Biochemist: The target is a pentapeptide repeat-containing protein from Dietzia, or possibly one domain of it, and the binder is a 65-residue minibinder with two helices.

Target sequence: MARTTPTKPPVIKALTLGDLKDADAVELGAGGDYMDLGFSGADISGLDLVGANFDGCELSGMTADGAKLSDIRAVDTRITGVNAPTLNLAGSSLDTVVFEGCRFGAIDMVEASLRSVRFTECKIEWINLRGSHLRDVEFVGCKLGEFDLADSRLSRVRFGECAVTELDLARSELSHVDLRGLEVFAVRNAADLAGATMSAEQVAQMAEVFAAHLGIHIEN

Starting binder: MTEKERELEILFEQFRKERDELDKDLDERKKNGSSIEEIDEFQRENHKAFREAFKEFREAIRDFF

Predicted complex (target, then binder):
Amino acid sequence: MARTTPTKPPVIKALTLGDLKDADAVELGAGGDYMDLGFSGADISGLDLVGANFDGCELSGMTADGAKLSDIRAVDTRITGVNAPTLNLAGSSLDTVVFEGCRFGAIDMVEASLRSVRFTECKIEWINLRGSHLRDVEFVGCKLGEFDLADSRLSRVRFGECAVTELDLARSELSHVDLRGLEVFAVRNAADLAGATMSAEQVAQMAEVFAAHLGIHIEN
Amino acid sequence: MTEKERELEILFEQFRKERDELDKDLDERKKNGSSIEEIDEFQRENHKAFREAFKEFREAIRDFF
Repeated sequence: MARTTPTKPPVIKALTLGDLKDADAVELGAGGDYMDLGFSGADISGLDLVGANFDGCELSGMTADGAKLSDIRAVDTRITGVNAPTLNLAGSSLDTVVFEGCRFGAIDMVEASLRSVRFTECKIEWINLRGSHLRDVEFVGCKLGEFDLADSRLSRVRFGECAVTELDLARSELSHVDLRGLEVFAVRNAADLAGATMSAEQVAQMAEVFAAHLGIHIEN
Repeated sequence: MTEKERELEILFEQFRKERDELDKDLDERKKNGSSIEEIDEFQRENHKAFREAFKEFREAIRDFF
């Protein structure tokens, strides 16, 4: 279905953090409530932070392998230079959050809710966003391996200078999803791109994929 | 390609195969005239099974990363 209006970009709220109090990672625990705090340089691997609330915080320079961050709420929070082979953010609620320079092997964000979120210069080998809701989300300078967005609702999502090895959008609803800044090496099913915005050049590069989906035989 | 990289590839392909089977089952259930509530439950079950199927590969990622 052709759209009669231009693709709308995400509306990302500026993240402004005031003077943060330095906090020790030993204070971190499940269901904790953290406001205007900075945590830096800690190893929080395997730590149980289920249901924690971060408001106006900065988490930087951390090692977080296997940290349990399911059902957290993060608002006005910056996450910088975090390194984790695996990270569990299932069911999390992120509002006005920035991930900068993070490296994740597998990040689990199943059924998460993201609003006004930016990922900048991140490398993520596998990201599970099945059943998620993304509103006003942007990826800039990211290298993404397997990007699973099945069963999701996306509104105003954009990529700039990013690459993805395989994109899965099965059963997802796309509104103002701008793929023009994303190099896609593979898409699981071409029909799932319905509703996305691509450049003419991108469409041409994927012509064989579209032809195969339509049952068109290509012979040279 | 190192032996560990090859092992990861094999595990990921096993995961992909399980994922495809789970998604095929979900698609079939949706076609059978299920109610909205039943479809939501099937999706939650799919997501849970998907995470379980991914488990072995996830553990191997730790050793590689």

What is the site like?

Structural biologist: It spans a series of strands and their neighbouring loops. The target presents acidic residues such as Glu111, Glu146 and Glu166, the basic Arg130, Arg171 and Arg188, and nonpolar surface at Pro85, Val110 and Trp126. None of these binders has been made or assayed, so every structure and outcome is computed. Each trial is compared with the parent, the best design up to that point.

Biochemist: If D23S, in helix 1, were the only difference from the starting design, would binding remain the same?

Structural biologist: No, it is predicted to decrease. The binder's Asp23 forms salt bridges with the target's Arg130, Arg171 and Arg188, although the target's Asp168 is also close. Serine is short and neutral, and only grazes Arg130 and Arg188. This basic cluster seems to need a negative partner.

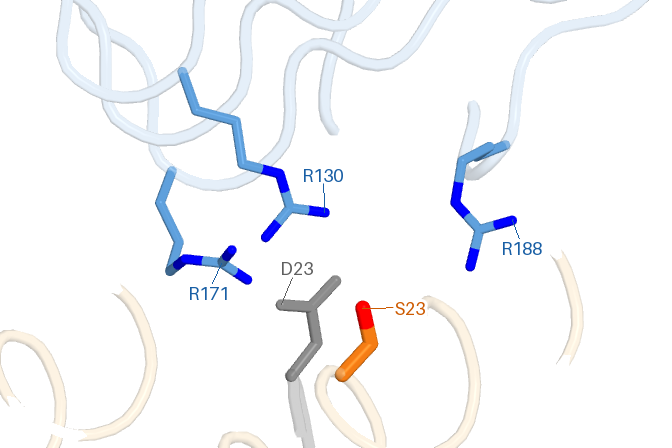
D23S beside the target's Arg130, Arg171 and Arg188, with the old side chain gray, the new one orange and target residues blue. Here and below, any dashes link polar atoms that lie close in one sampled model; the text goes by what most predictions agree on, which may be fewer bonds.

Biochemist: Can the F12H variant, also changed in helix 1, out-bind the parent?

Structural biologist: No, it falls short in the prediction. The binder's Phe12 rests against the target's Glu146, while histidine touches and hydrogen-bonds to both Glu146 and Trp126. New hydrogen bonds need not pay for taking polar groups out of water, and the binder's Arg51 also loses its salt bridge to the target's Asp108.

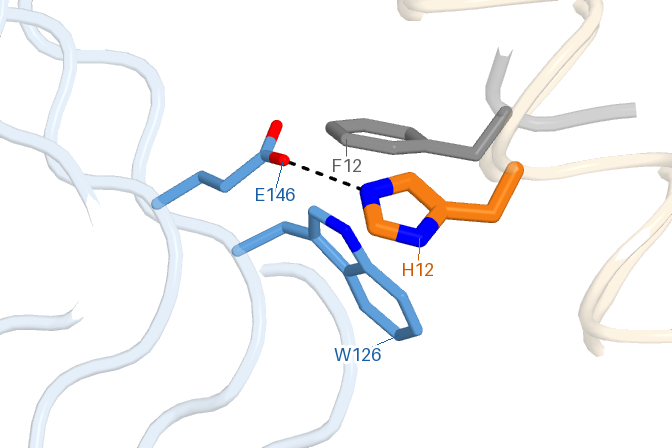
F12H with the target's Trp126 and Glu146.

Biochemist: How does D23E change affinity for the target?

Structural biologist: It probably lowers it, going by the model. Glutamate keeps the salt bridges to the target's Arg130 and Arg171 but misses Arg188, and the binder's Asn46 loses its hydrogen bond to Arg130. The charge is unchanged, so side-chain length appears to matter too.

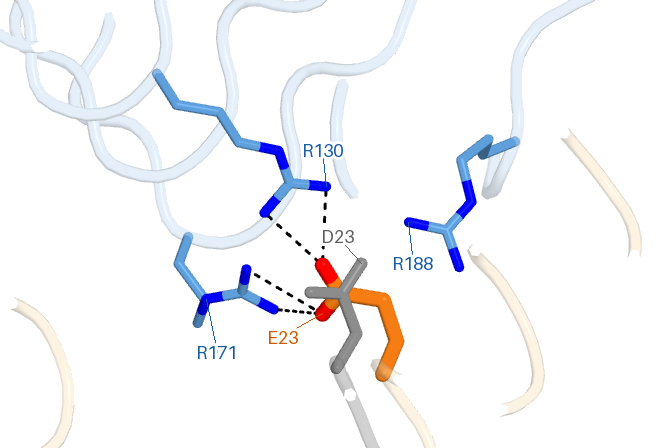
D23E with the target's Arg130, Arg171 and Arg188.

Biochemist: Suppose I say that F15L, in helix 1, would impair recognition of the target. True?

Structural biologist: Not true; predicted recognition stays about steady. The binder's Phe15 only brushes the target's Trp126, whereas leucine sits against it. Gains and losses elsewhere may cancel out, and the parent keeps phenylalanine.

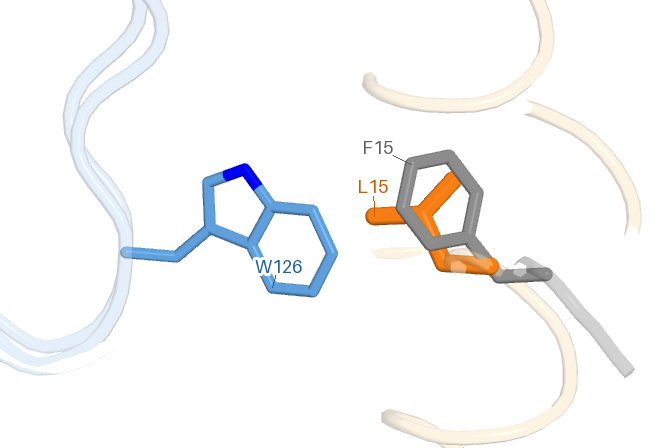
F15L next to the target's Trp126.

Biochemist: How is the thermodynamic favourability of binding affected by R62E, near the end of helix 2?

Structural biologist: It is predicted to go up. The binder's Arg62 lies against the target's Asp65 and Pro85, with a salt bridge to Asp65 and a hydrogen bond to Thr86. Glutamate gives up the salt bridge, keeps the hydrogen bond and nestles against Gly66 and Thr86. Contacts shift far away too: the binder's Arg19 gains the target's Trp126 and Glu146, while Asp23 lets go of the target's Arg171. The benefit may therefore come from how the whole binder sits. This variant becomes the parent.

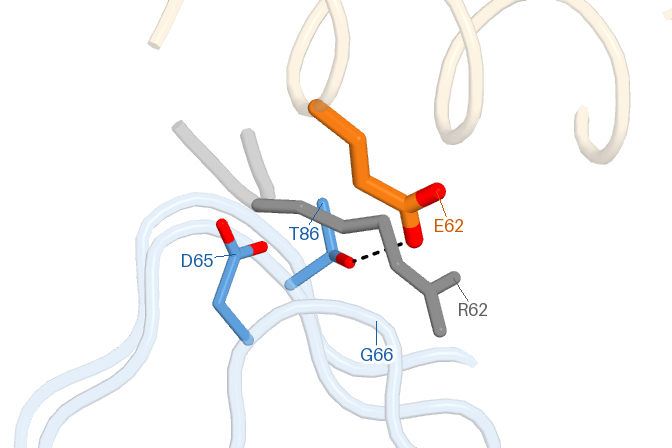
R62E with the target's Asp65, Gly66 and Thr86, the old binder laid onto the new pose.

Biochemist: If R51K, in helix 2, were the only difference from this parent, would binding remain the same?

Structural biologist: No, it is expected to increase. The binder's Arg51 now touches the target's Val110 and forms a salt bridge with Glu111. Lysine does both and also lies along Glu111, so its slimmer tip may fit this loop better. R51K is carried forward along with R62E.

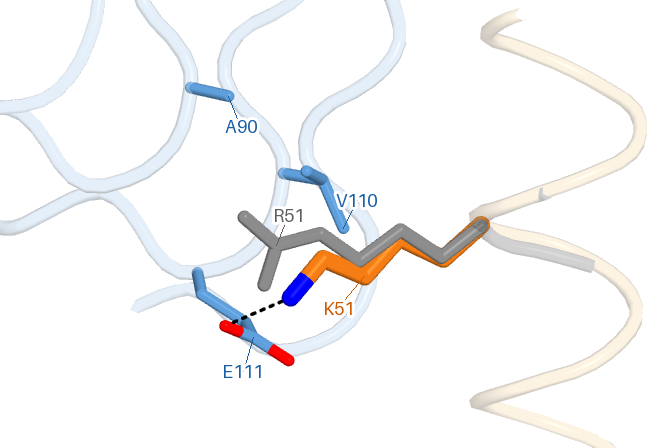
R51K with the target's Ala90, Val110 and Glu111.

Biochemist: Can the F65L variant, changed at the binder's last residue, out-bind the parent?

Structural biologist: No, the prediction is roughly a tie. Phenylalanine and leucine both cover the target's Pro85, which suggests that nonpolar contact there needs no aromatic ring. Phe65 stays.

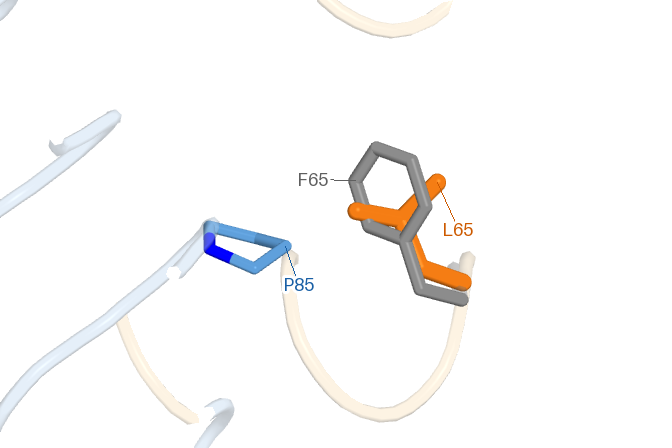
F65L next to the target's Pro85.

Biochemist: How does F50L, in helix 2, change affinity?

Structural biologist: It probably lowers it a great deal, according to the model. The binder's Phe50 lies against the target's Arg130, and so does leucine, so the contacts alone explain little. A flat aromatic face can interact with arginine's charged group in a way leucine cannot. The binder's Asp23 also trades the target's Arg188 for Arg171, hinting at a shifted fit.

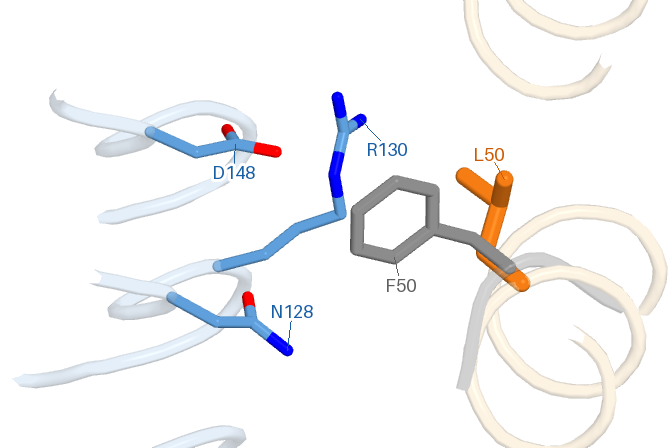
F50L with the target's Asn128, Arg130 and Asp148.

Biochemist: F50E would impair recognition of the target. True?

Structural biologist: True, predicted recognition is severely impaired. Glutamate might seem a natural partner for the target's Arg130, but no reliable bound arrangement emerges, so its contacts are unknown. Like leucine, it lacks the ring, which may be what this position needs.

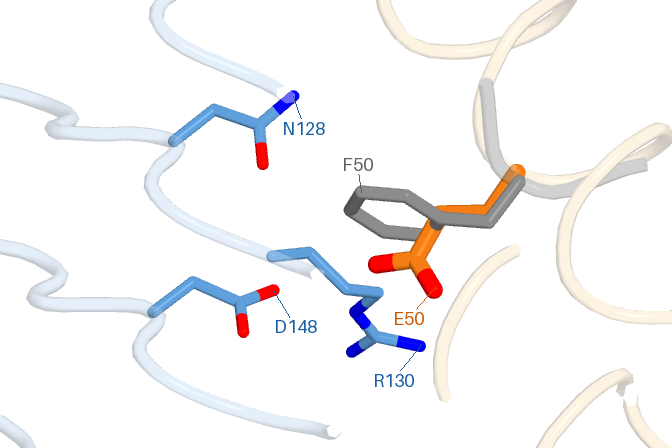
F50E laid onto the parent's pose, with the target's Asn128, Arg130 and Asp148.

Biochemist: How does H47Y, in helix 2, affect the favourability of binding?

Structural biologist: It goes down in the prediction. The binder's His47 hydrogen-bonds to the target's Glu111 and touches both that residue and Arg130. Tyrosine keeps all this and reaches Gly131 and Asp151 as well, but the binder's Lys51 no longer lies along Glu111. The larger ring may crowd its neighbours.

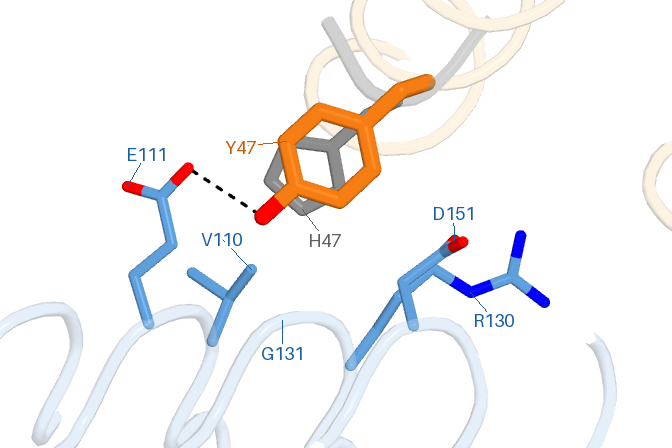
H47Y among the target's Val110, Glu111, Arg130, Gly131 and Asp151.

Biochemist: With D20Y in helix 1 as the only difference, would binding remain the same?

Structural biologist: No, computed binding weakens. The binder's Asp20 forms a salt bridge with the target's Arg188, which tyrosine hardly reaches, and the binder's Arg19 also loses its close contact with Arg188. The missing charge is the likely cause.

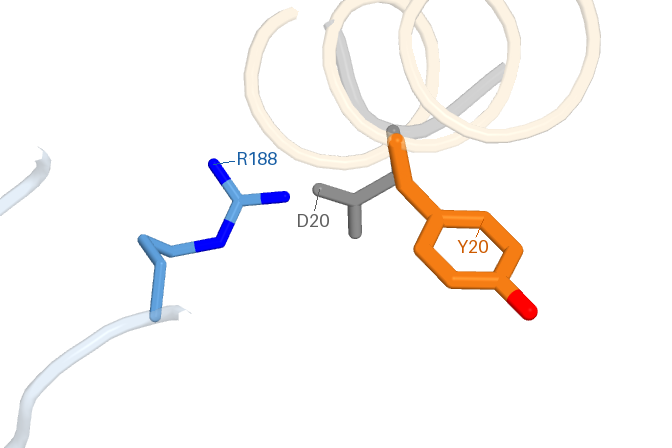
D20Y beside the target's Arg188.

Biochemist: Can the K51Y variant out-bind the parent?

Structural biologist: No, it is predicted to fall far short. Tyrosine still touches the target's Val110 but loses lysine's salt bridge and packing with Glu111. Arginine and lysine both supply a positive charge for that glutamate, and it seems that nonpolar contact cannot replace it.

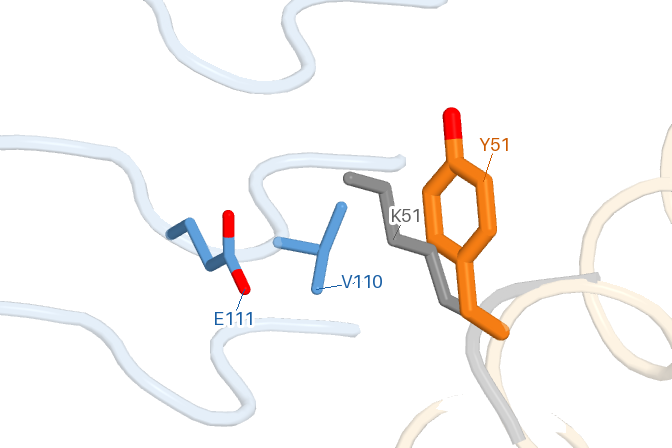
K51Y with the target's Val110 and Glu111.

Biochemist: What does R19E, in helix 1, do to affinity?

Structural biologist: It probably lowers it sharply, on the model's evidence. The binder's Arg19 forms salt bridges with the target's Glu146 and Glu166 and rests against Trp126 and Arg188, despite sharing Arg188's charge. Glutamate pairs with Arg130 and Arg188 instead, but comes close to the target's Asp148 and Asp168. That repulsion, together with the lost contacts, plausibly outweighs the new pairings.

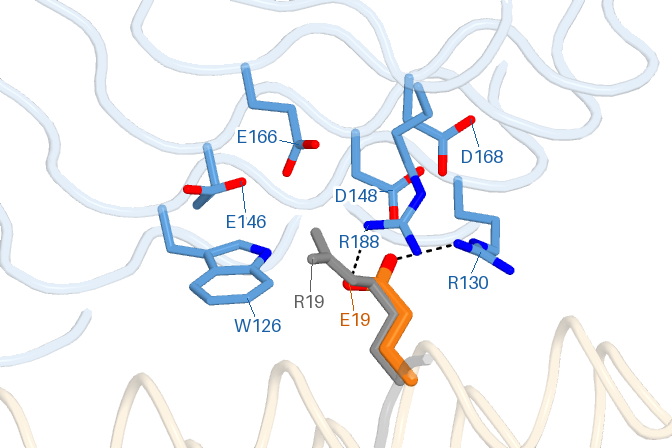
R19E among the target's Trp126, Arg130, Glu146, Asp148, Glu166, Asp168 and Arg188.

Biochemist: E62M would impair recognition. True?

Structural biologist: Not true; modelled recognition holds about level. Methionine loses glutamate's hydrogen bond to the target's Thr86, but still touches Gly66 and Thr86 and adds Asp65 and Pro85. Negative charge thus seems unnecessary here, and the earlier gain may owe more to removing arginine. The parent keeps Glu62.

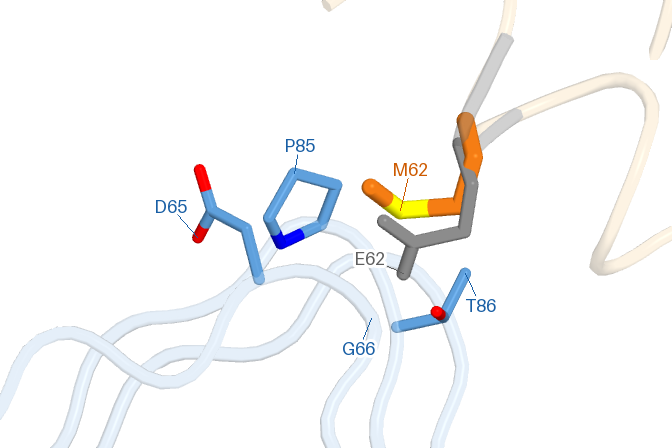
E62M with the target's Asp65, Gly66, Pro85 and Thr86.

Biochemist: How is the favourability of binding affected by F15W?

Structural biologist: It is expected to go down. In this parent the binder's Phe15 sits against the target's Trp126, as does the new tryptophan. However, the binder's Arg16 loses contact with Trp126, and Arg19 loses its salt bridge to the target's Glu146. Since leucine was tolerated in the starting design, excess bulk is a reasonable explanation.

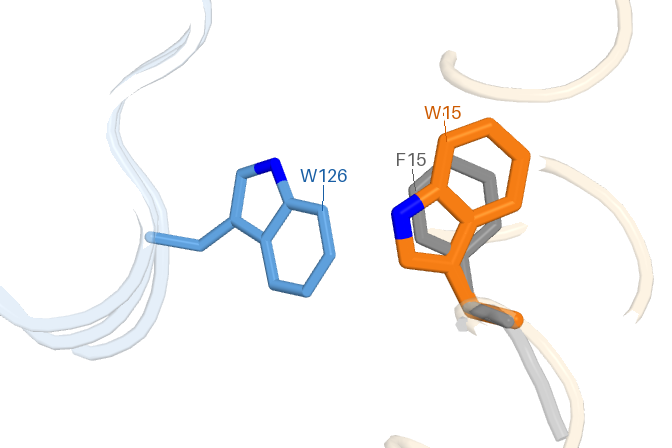
F15W next to the target's Trp126.

Biochemist: If D20W were the only difference, would binding remain the same?

Structural biologist: No, the model has it decreasing. Tryptophan gives up aspartate's salt bridge and scarcely meets the target's Arg188. As with tyrosine, the ring apparently finds little to pack against in exchange for the charge.

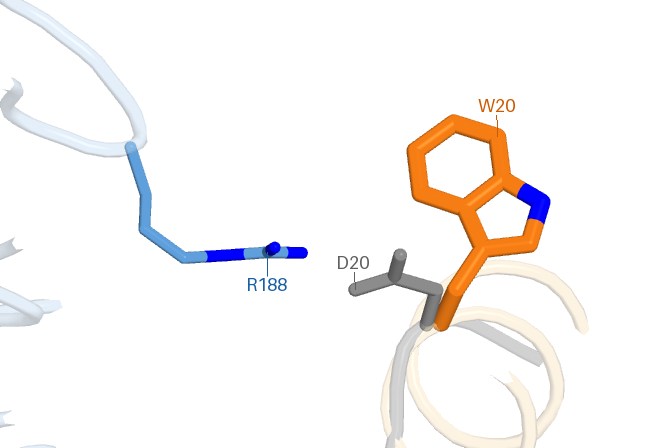
D20W beside the target's Arg188.

Biochemist: Can the D23W variant out-bind the parent?

Structural biologist: No, it falls well short in the prediction. The parent's Asp23 pairs with the target's Arg130 and Arg188, whereas tryptophan yields no dependable pose from which to read contacts. Taken with serine and glutamate, this suggests that the position needs a side chain both short and acidic.

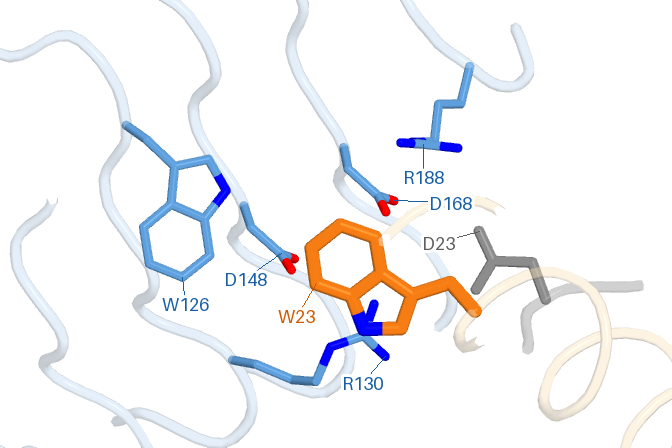
D23W with the target's Trp126, Arg130, Asp148, Asp168 and Arg188.

Biochemist: How does H47A change affinity?

Structural biologist: It probably leaves it about unchanged, as computed. Alanine loses histidine's hydrogen bond to the target's Glu111 and its contact with Arg130, keeping only a faint touch on Glu111. The binder's Phe50 meanwhile gains contact with the target's Asn128. Histidine's contacts may contribute little overall, so this position seems to tolerate shrinking better than growing. His47 stays.

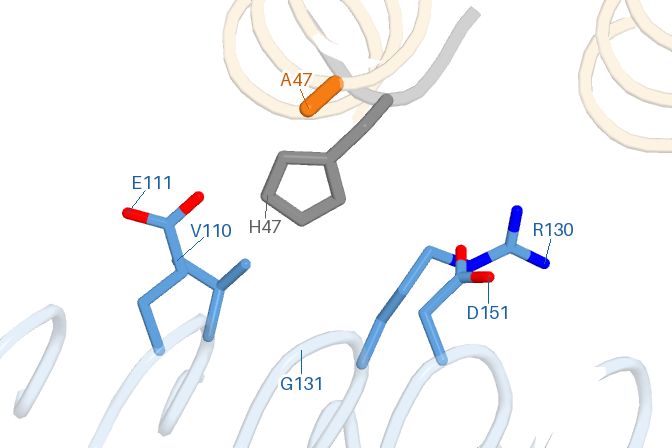
H47A among the target's Val110, Glu111, Arg130, Gly131 and Asp151.

Biochemist: Which design comes out best overall?

Structural biologist: The one carrying R51K+R62E. It is predicted to bind far better than the starting design, and its interface is modelled with confidence.

Final binder: MTEKERELEILFEQFRKERDELDKDLDERKKNGSSIEEIDEFQRENHKAFKEAFKEFREAIEDFF

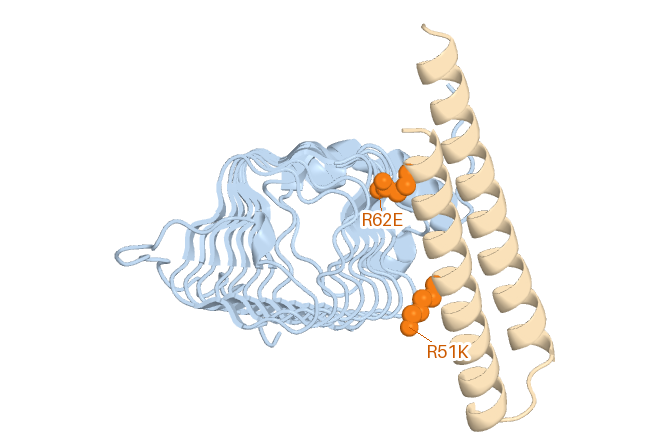
The whole final complex, with the target pale blue, the binder pale orange and the side chains that differ from the start as orange spheres.

Biochemist: So what does this target want from a binder?

Structural biologist: The predictions favour charges matched to each patch of the site. On helix 1, that means arginine at 19 for the target's Glu146 and Glu166, an acid at 20 for Arg188, and the short aspartate at 23 for Arg130 and Arg188. Near the target's Trp126, they favour phenylalanine over histidine at 12, and phenylalanine or leucine at 15.

On helix 2, they favour phenylalanine at 50 against the target's Arg130, and a positive charge at 51 for Glu111, with lysine ahead of arginine. There is more freedom at 47, where histidine or alanine serves, at 62, where glutamate or methionine does, and at the terminal position 65, which takes phenylalanine or leucine.

The largest predicted losses come from reversing the charge at 19, removing the ring at 50, or putting a bulky aromatic at 23 or 51. The predictions also argue against aromatics at 20, larger rings at 15 and 47, and a return to arginine at 62.